# Substitutions in a minibinder against a Thermoprotei DUF4258 protein

## The covered surface

The binder covered a surface of the target built from one strand, the loop leading into it, and two helices with the turn between them. The target was a DUF4258 domain-containing protein from Thermoprotei, and the binder was an 88-residue minibinder. Every structure and every binding effect described here was computed; none was measured.

Target sequence: MNNFSGEKSFWKIRVSKHAVHRMKERRISLEDIYDTINDPYMYFYDSWNDLYLAVNIRGYAVVYAFHGNIVEIVTVLGKREFEALLSKYGKSRYKHL

Starting binder sequence: NPPEYIVEIEITIIDAYEFVEDNASEEPEIQLQEYDPETGEYSEPRSYTIEELRQLAEEAEAAGPAARRQRYLLTITGINERAARRRQ

Structure prediction before any mutation:
Amino acid sequence: MNNFSGEKSFWKIRVSKHAVHRMKERRISLEDIYDTINDPYMYFYDSWNDLYLAVNIRGYAVVYAFHGNIVEIVTVLGKREFEALLSKYGKSRYKHL
Amino acid sequence: NPPEYIVEIEITIIDAYEFVEDNASEEPEIQLQEYDPETGEYSEPRSYTIEELRQLAEEAEAAGPAARRQRYLLTITGINERAARRRQ
């Protein structure tokens, strides 16, 4: 059981170089990432890559992985990109949580 | 007690300065560790101000491609507790 809602005083967030560029491209701040992960509008699991997708109410998705108490931000997907992935791969890959 | 985050990013010095400028509040806690590709290890962390990062980025820009490509581990603490002053 993931206790993401447990003690949150000191999370370690690792941000990939790719994610840094995607964040800049889409004008998404670290605060936006944090808010999205902690209170997603929709939440999916990518069963092919063992990744989580937290969807913001504005429609973009934060793609991340857990490594114990480390959250690795892999990338950020725009609304169109995420919707296209869902349309193409559907429920066989993306499990609604 | 607001949540606190320790953010780690493998990054170049120029991109590190830009990231801090875009995401940090007025007084972030910033550390850099220099990557040694021969050993695969990062150096001991050193603390920096935003202004010191700016100077390092300017120096790397002037020094050429090798300096601009040097990899660091950037560690930032306390970004989230400055939500009221966050960019955008």

On the target, the surface comprised F10 and W11 in the loop, K12 to V15 in the strand, V20 to K24 in one helix, and S29 to D35 around the start of the next. L30 and Y34 offered greasy and aromatic contact, while E31, D32 and D35 made that end acidic. K8, K12, R14 and K24 supplied positive charge elsewhere.

The starting binder laid its first strand (residues 6 to 9) along the target's strand, with backbone hydrogen bonds from E4, I6 and E8. V7, F19, N23 and I79 met L30, and N80 met Y34. This design was the first template. Each mutant was compared with the template of the moment and replaced it only if predicted to bind better.

## E8D, N23A and R87L

The first mutant carried three substitutions. E8, in strand 1, paired its charge with the target's K12 and R14. N23, in helix 1, hydrogen-bonded to the backbone of L30. R87, near the end of helix 4, had no lasting contact. According to the prediction, the combination made the binder far worse at holding the target, and the template stayed. No trustworthy placement emerged, so new contacts could not be read. Loss of the N23 side-chain amide may have contributed, but the three changes could not be separated.

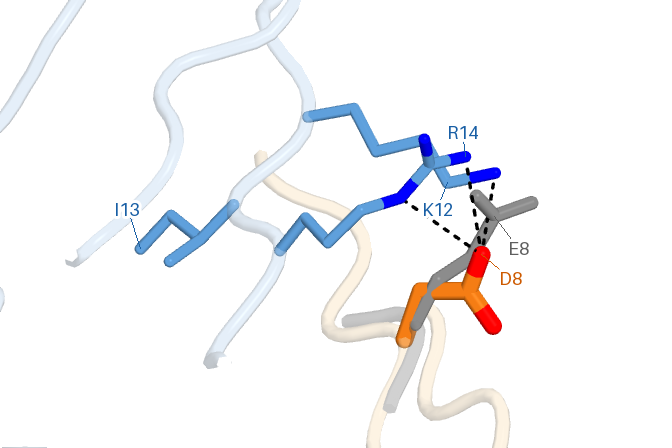
Close-up of E8D, with the old side chain gray, the new one orange and target residues K12, I13 and R14 blue. The close-ups each come from a single predicted structure, whose polar contacts are dashed; the description keeps to bonds found in a majority of the models.

## V7L and I79T

V7 in strand 1 and I79 in helix 4 both rested against the target's L30. One substitution enlarged a greasy side chain; the other exchanged a greasy one for a smaller, partly polar one. My guess, from the modelled outcome, is that the pair weakened binding severely. The template was retained. The mutant had no dependable pose. A poorer greasy fit around L30 is a plausible inference, though either change could have been responsible.

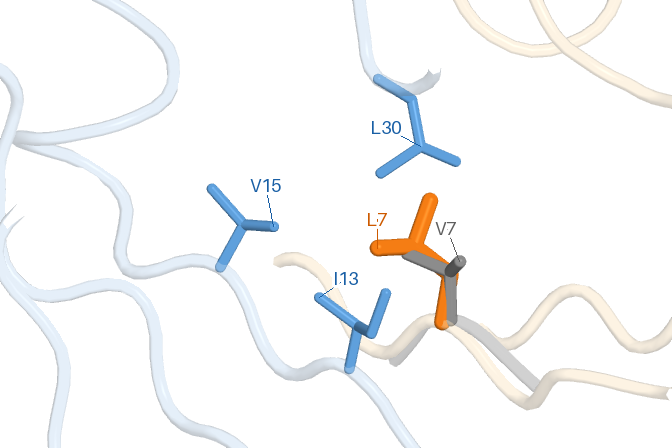
Close-up of V7L with target residues I13, V15 and L30.

## P3G, E18R and D22P

P3, in the loop before strand 1, touched the target's K8 and Y34. E18, in helix 1, formed a salt bridge with K24, and D22, one turn further along, had no steady contact. Under these three substitutions, predicted binding to the target was far worse, so the template did not change. The interface could not be placed with confidence. E18R set positive charge near K24, and proline is generally disruptive within a helix; either might have done the damage.

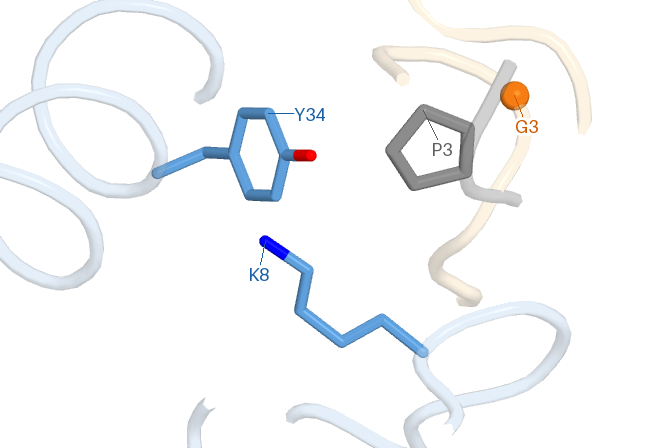
Close-up of P3G, the variant laid onto the earlier design's pose, with target residues K8 and Y34.

## N80A

N80 sat in helix 4 against the target's Y34. This single substitution cut its side chain back to a methyl group. The N80A mutant was set against the template, and its predicted binding was found to be about the same; the template kept N80. A80 had no steady contact with the target. The N80 side chain therefore appeared dispensable in this background, presumably because its contact with Y34 contributed little.

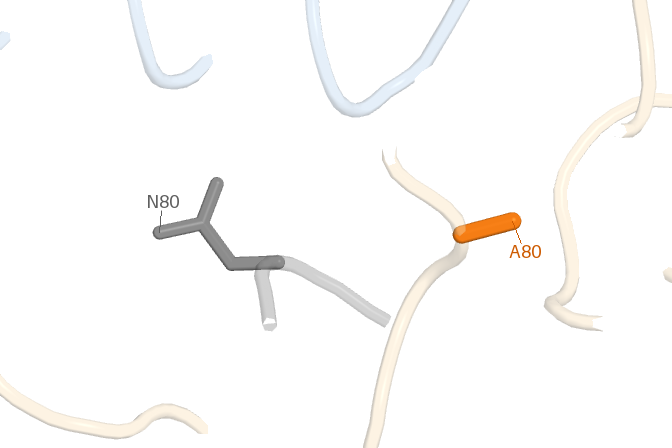
Close-up of N80A, the old binder laid onto the new pose, with no target residue close enough to be drawn.

## E8Y and A83F

E8 again faced K12 and R14, with its charge paired to both and its backbone bonded to I13 and V15. A83, in helix 4, only grazed E31. According to the prediction, the double substitution made the binder neither clearly better nor worse at holding the target, and the template was unchanged. Y8 kept the backbone bonds and lay against K12 and R14 without the salt bridges, while F83 gained contact with E31. I6 lost its contact with K12. New aromatic contact may have offset the lost charge pairing, but the two effects were not isolated.

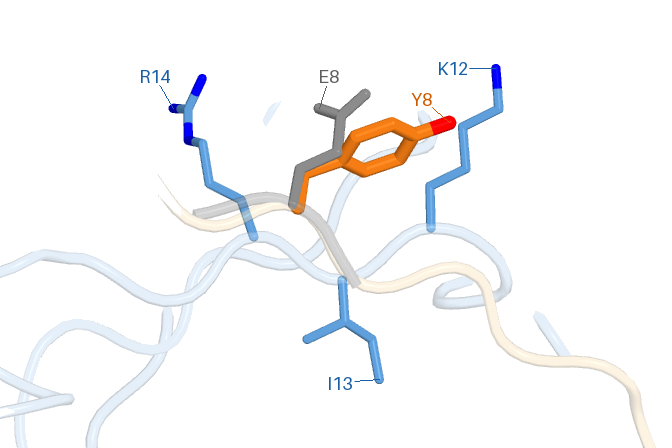
Close-up of E8Y with target residues K12, I13 and R14.

## Y5V and N80A

Y5, in the loop entering strand 1, touched W11, I13 and Y34 and hydrogen-bonded to N38. N80 touched Y34. My guess, following the model, is that this pair strengthened binding by a large margin. The mutant became the template, now carrying V5 and A80. V5 kept all three greasy or aromatic neighbors but gave up the bond to N38, and A80 touched Y34. Elsewhere, I76 reached L30, I79 reached E31 and R86 bonded to S29, while I6 lost K12. Because N80A alone had changed little, the gain probably depended on Y5V, alone or in combination; a smaller, wholly greasy side chain may suit this pocket better.

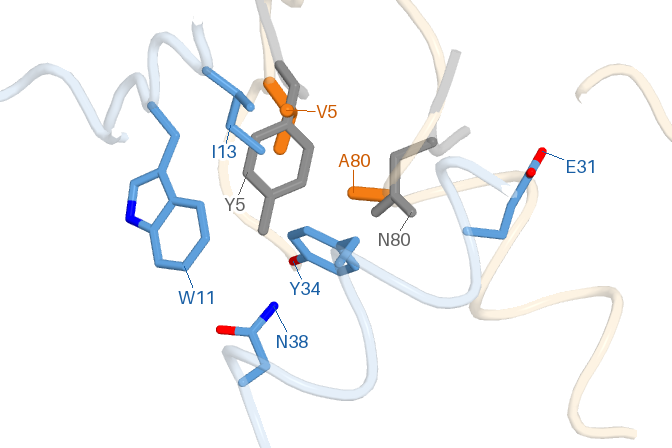
Close-up of Y5V and N80A with target residues W11, I13, E31, Y34 and N38.

## F19M, D22G and R86K

F19, in helix 1, lay against V20, M23 and L30. D22 made only marginal contact with K24. R86, in helix 4, hydrogen-bonded to S29, touched E31 and paired its charge with D32 and D35. Under the triple substitution, binding to the target was predicted to be far worse, and the template was kept. No reliable pose remained for comparison. The mutant lost the aromatic ring of F19 and the broad head group of R86, either of which may have mattered; the blame could not be assigned.

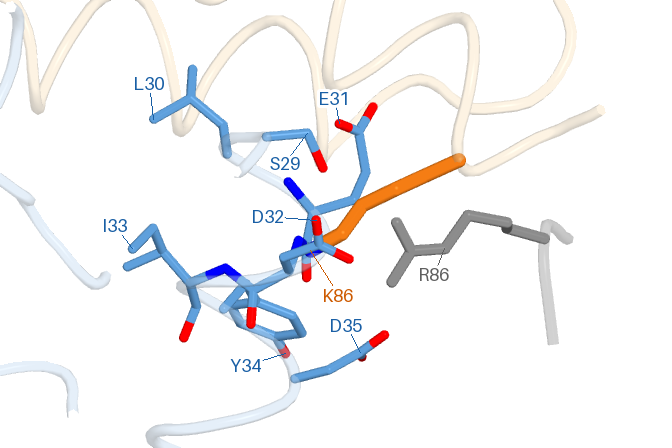
Close-up of R86K, the variant laid onto the earlier design's pose, with target residues S29, L30, E31, D32, I33, Y34 and D35.

## E4N

E4, in the loop before strand 1, touched K8 and F10, formed a salt bridge with K8, and made backbone hydrogen bonds with S9 and W11. The E4N mutant was set against the template, and its predicted binding was found to be better. It became the new template. N4 retained contact with F10 and the backbone bond with W11, but lost K8 and the bond with S9. The contacts did not explain the improvement; they showed only that the salt bridge with K8 was not needed.

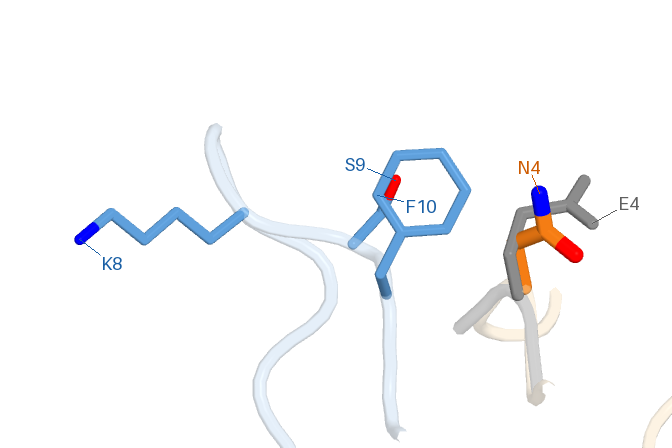
Close-up of E4N with target residues K8, S9 and F10.

## I6V, T39E and A84E

I6, in strand 1, held W11 and I13 through backbone hydrogen bonds. T39, in a loop, and A84, in helix 4, had no steady contact with the target. According to the prediction, these substitutions left the binder about equally good at holding the target, so the template stood. V6 kept both backbone bonds and also touched F10, while E39 and E84 remained without steady contacts. The strand pairing probably tolerated valine because those bonds came from the backbone.

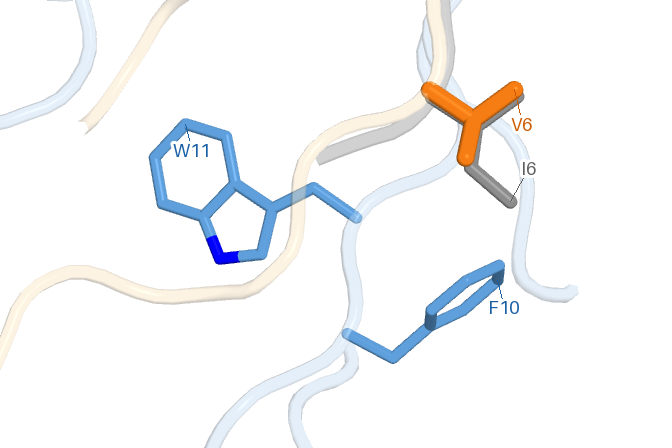
Close-up of I6V with target residues F10 and W11.

## F19Y, N23T and R82M

F19 lay against V20, M23 and L30, and N23 hydrogen-bonded to the backbone of L30. R82, in helix 4, touched E31 and formed a salt bridge with it. My guess, based on the computed result, is that the three substitutions together weakened binding greatly. The template was not replaced. The pose could not be trusted. R82M removed a positive charge facing an acidic residue, a likely cost, but the other two changes were equally open to suspicion.

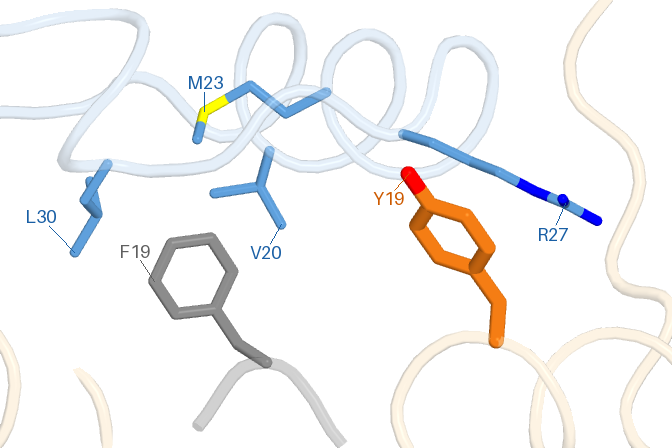
Close-up of F19Y, the variant laid onto the earlier design's pose, with target residues V20, M23, R27 and L30.

## A80K

A80, in helix 4, rested against Y34. The substitution replaced its methyl group with a long, positively charged chain. Under A80K, binding to the target was predicted to be far worse, and the template kept alanine. K80 made only a glancing approach to E31. N23 gained contact with L30, but I76 lost L30, A83 lost E31, and R82 lost its salt bridge with E31. The larger side chain probably disturbed the packing of helix 4.

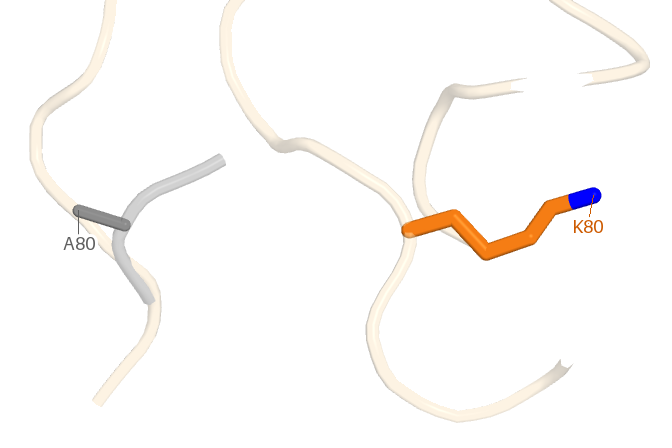
Close-up of A80K, the old binder laid onto the new pose, with no target residue close enough to be drawn.

## V7I

V7, in the middle of strand 1, touched L30. The substitution added one carbon to its greasy side chain. The V7I mutant was set against the template, and its predicted binding was found to be inferior; V7 was retained. I7 still met L30 and also touched I13. More contact did not mean better predicted binding here, perhaps because the added bulk fitted poorly.

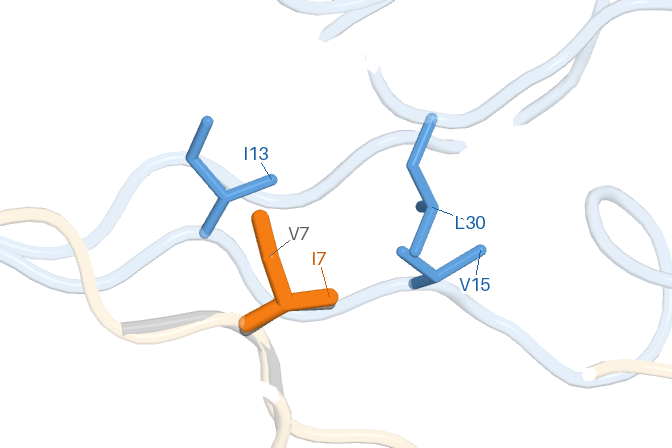
Close-up of V7I with target residues I13, V15 and L30.

## F19Y, N23T and I79P

F19 and N23 held the same contacts with V20, M23 and L30 as before, and I79, in helix 4, touched L30, E31 and Y34. According to the prediction, this combination made the binder far worse at holding the target, leaving the template in place. No firm pose was obtained. Proline within helix 4 was a probable liability, but F19Y and N23T had also appeared together in an earlier poor mutant, so the cause stayed unresolved.

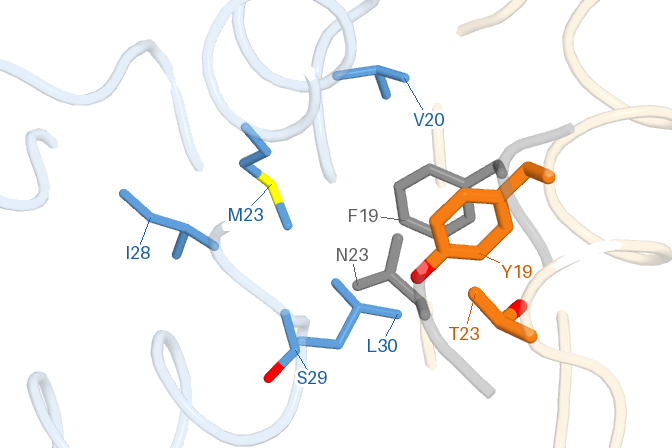
Close-up of F19Y and N23T with target residues V20, M23, I28, S29 and L30.

## I6V and E58L

I6 made its backbone hydrogen bonds with W11 and I13. E58, in helix 2, had no steady contact with the target. My guess, in line with the modelled comparison, is that the two substitutions left binding essentially unchanged. The template was kept. V6 preserved both backbone bonds, and L58 touched nothing steadily. This again suggested that a slightly smaller greasy side chain was acceptable at position 6.

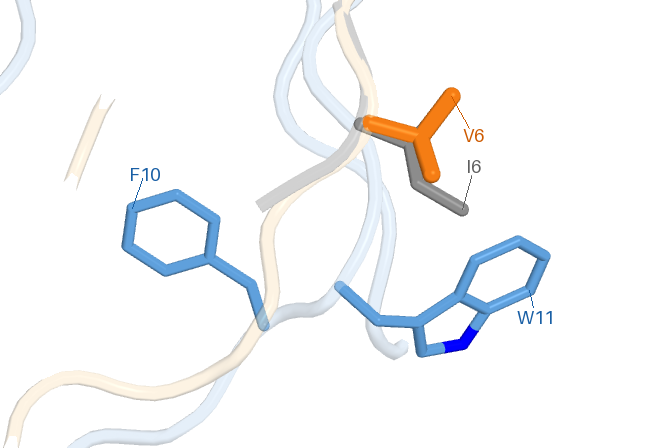
Close-up of I6V with target residues F10 and W11.

## N4E, V5D and N23L

N4 touched F10 and made a backbone bond with W11. V5 sat among W11, I13 and Y34, and N23 bonded to the backbone of L30. Under this triple substitution, predicted binding to the target was far worse, and the template was unchanged. The mutant gave no confident placement. V5D put a negative charge among greasy and aromatic residues, a likely penalty, though N4E and N23L could also have contributed.

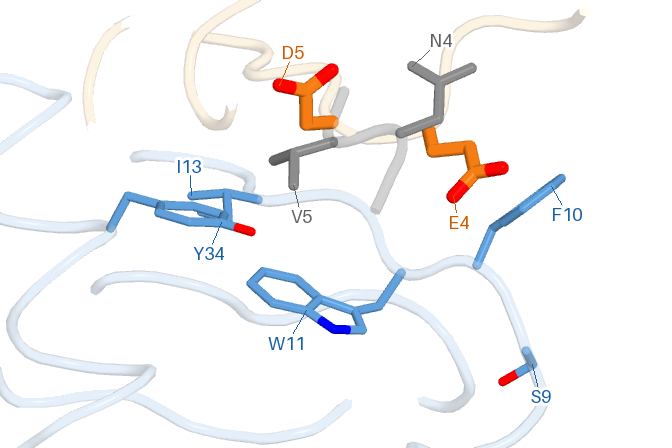
Close-up of N4E and V5D with target residues S9, F10, W11, I13 and Y34.

## A80S

A80 again lay against Y34. This substitution added a single hydroxyl group. The A80S mutant was set against the template, and its predicted binding was found to be worse, so alanine was kept. S80 still touched Y34, and the contacts did not account for the drop. Added polarity may have been unwelcome, but only tentatively so, since N80 had performed about as well as A80 in the original background.

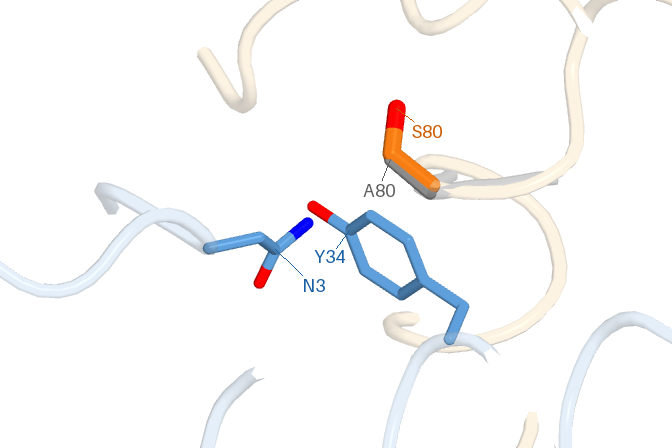
Close-up of A80S with target residues N3 and Y34.

## E18D

E18, in helix 1, formed a salt bridge with K24. The substitution kept the charge and shortened the side chain. According to the prediction, E18D made the binder no better or worse at holding the target, and the template stayed as it was. D18 lost steady contact, but the binder's D22 took up a salt bridge with K24. That replacement probably explained the even result.

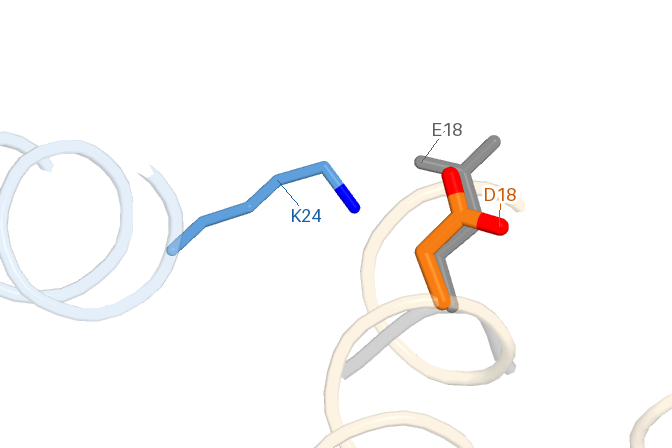
Close-up of E18D with target residue K24.

## P3R, E18D and S25L

P3 touched W11, E18 paired with K24, and S25, in the loop after helix 1, barely reached E31. My guess, as the model has it, is that this combination strengthened binding. The mutant became the template. R3 and D18 had no steady contacts, and L25 only brushed L30. D22 again paired with K24, and V5 gained contact with F10. Since E18D alone had been neutral, the improvement probably involved P3R, S25L or their combination, but the contacts did not show how.

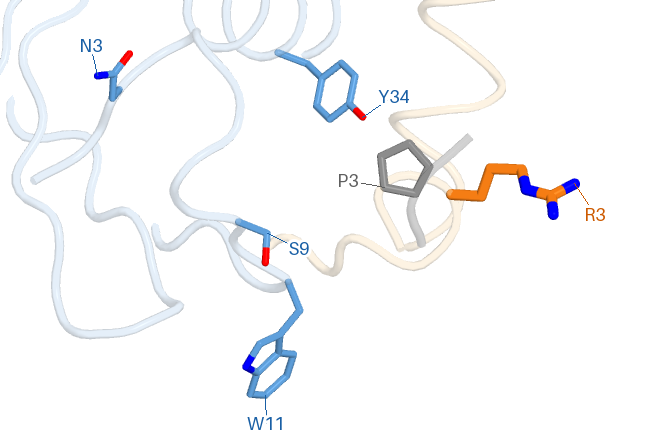
Close-up of P3R with target residues N3, S9, W11 and Y34.

## The best design

The P3R, E18D and S25L mutant was the best overall and was predicted to bind far better than the starting design. It differed from the start by P3R, E4N, Y5V, E18D, S25L and N80A.

Final binder sequence: NPRNVIVEIEITIIDAYDFVEDNALEEPEIQLQEYDPETGEYSEPRSYTIEELRQLAEEAEAAGPAARRQRYLLTITGIAERAARRRQ

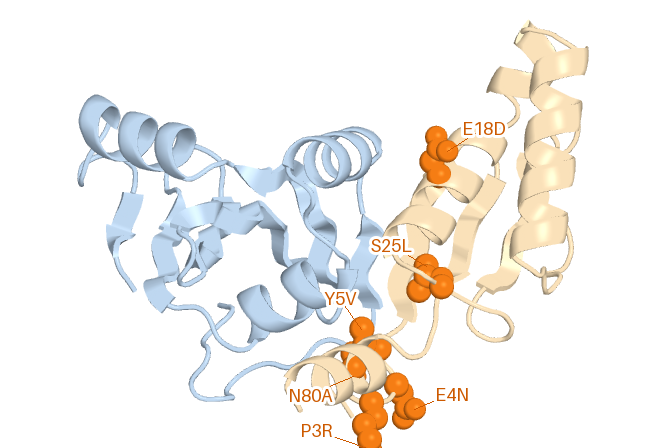
The whole final complex, with the target pale blue, the binder pale orange and side chains that differ from the start shown as orange spheres.

## What this target wants from a binder

The predictions favored a strand laid along K12 to V15 of the target, held by backbone hydrogen bonds from binder positions 6 and 8. Position 6 accepted isoleucine or valine. Position 8 did not strictly require glutamate, since tyrosine was tolerated when paired with A83F.

Around W11, I13 and Y34, a compact greasy residue at position 5 was favored: valine appeared preferable to tyrosine, and aspartate occurred only in a failed combination. Valine also suited position 7, where isoleucine was worse and leucine featured in a failed pair. At position 4, asparagine was favored over glutamate despite making fewer contacts.

Against L30, the best design used F19, N23, I76 and I79. Changes at 19, 23 and 79 appeared only in failed combinations, so keeping phenylalanine, asparagine and isoleucine there is prudent rather than proven. Position 80, facing Y34, favored alanine; serine was worse and lysine much worse.

The acidic patch of E31, D32 and D35 was met by arginines at 82, 86 and 87. Retaining that positive charge makes chemical sense, although no arginine was tested alone. Near K24, one acidic residue in helix 1 seemed sufficient, supplied by either E18 or D22.

The predictions advise against extra bulk at 7 and 80, and they give reason for caution about charge at 5 and proline within the contacting helices. They also caution against counting contacts: V7I gained one and was worse, while E4N lost several and was better.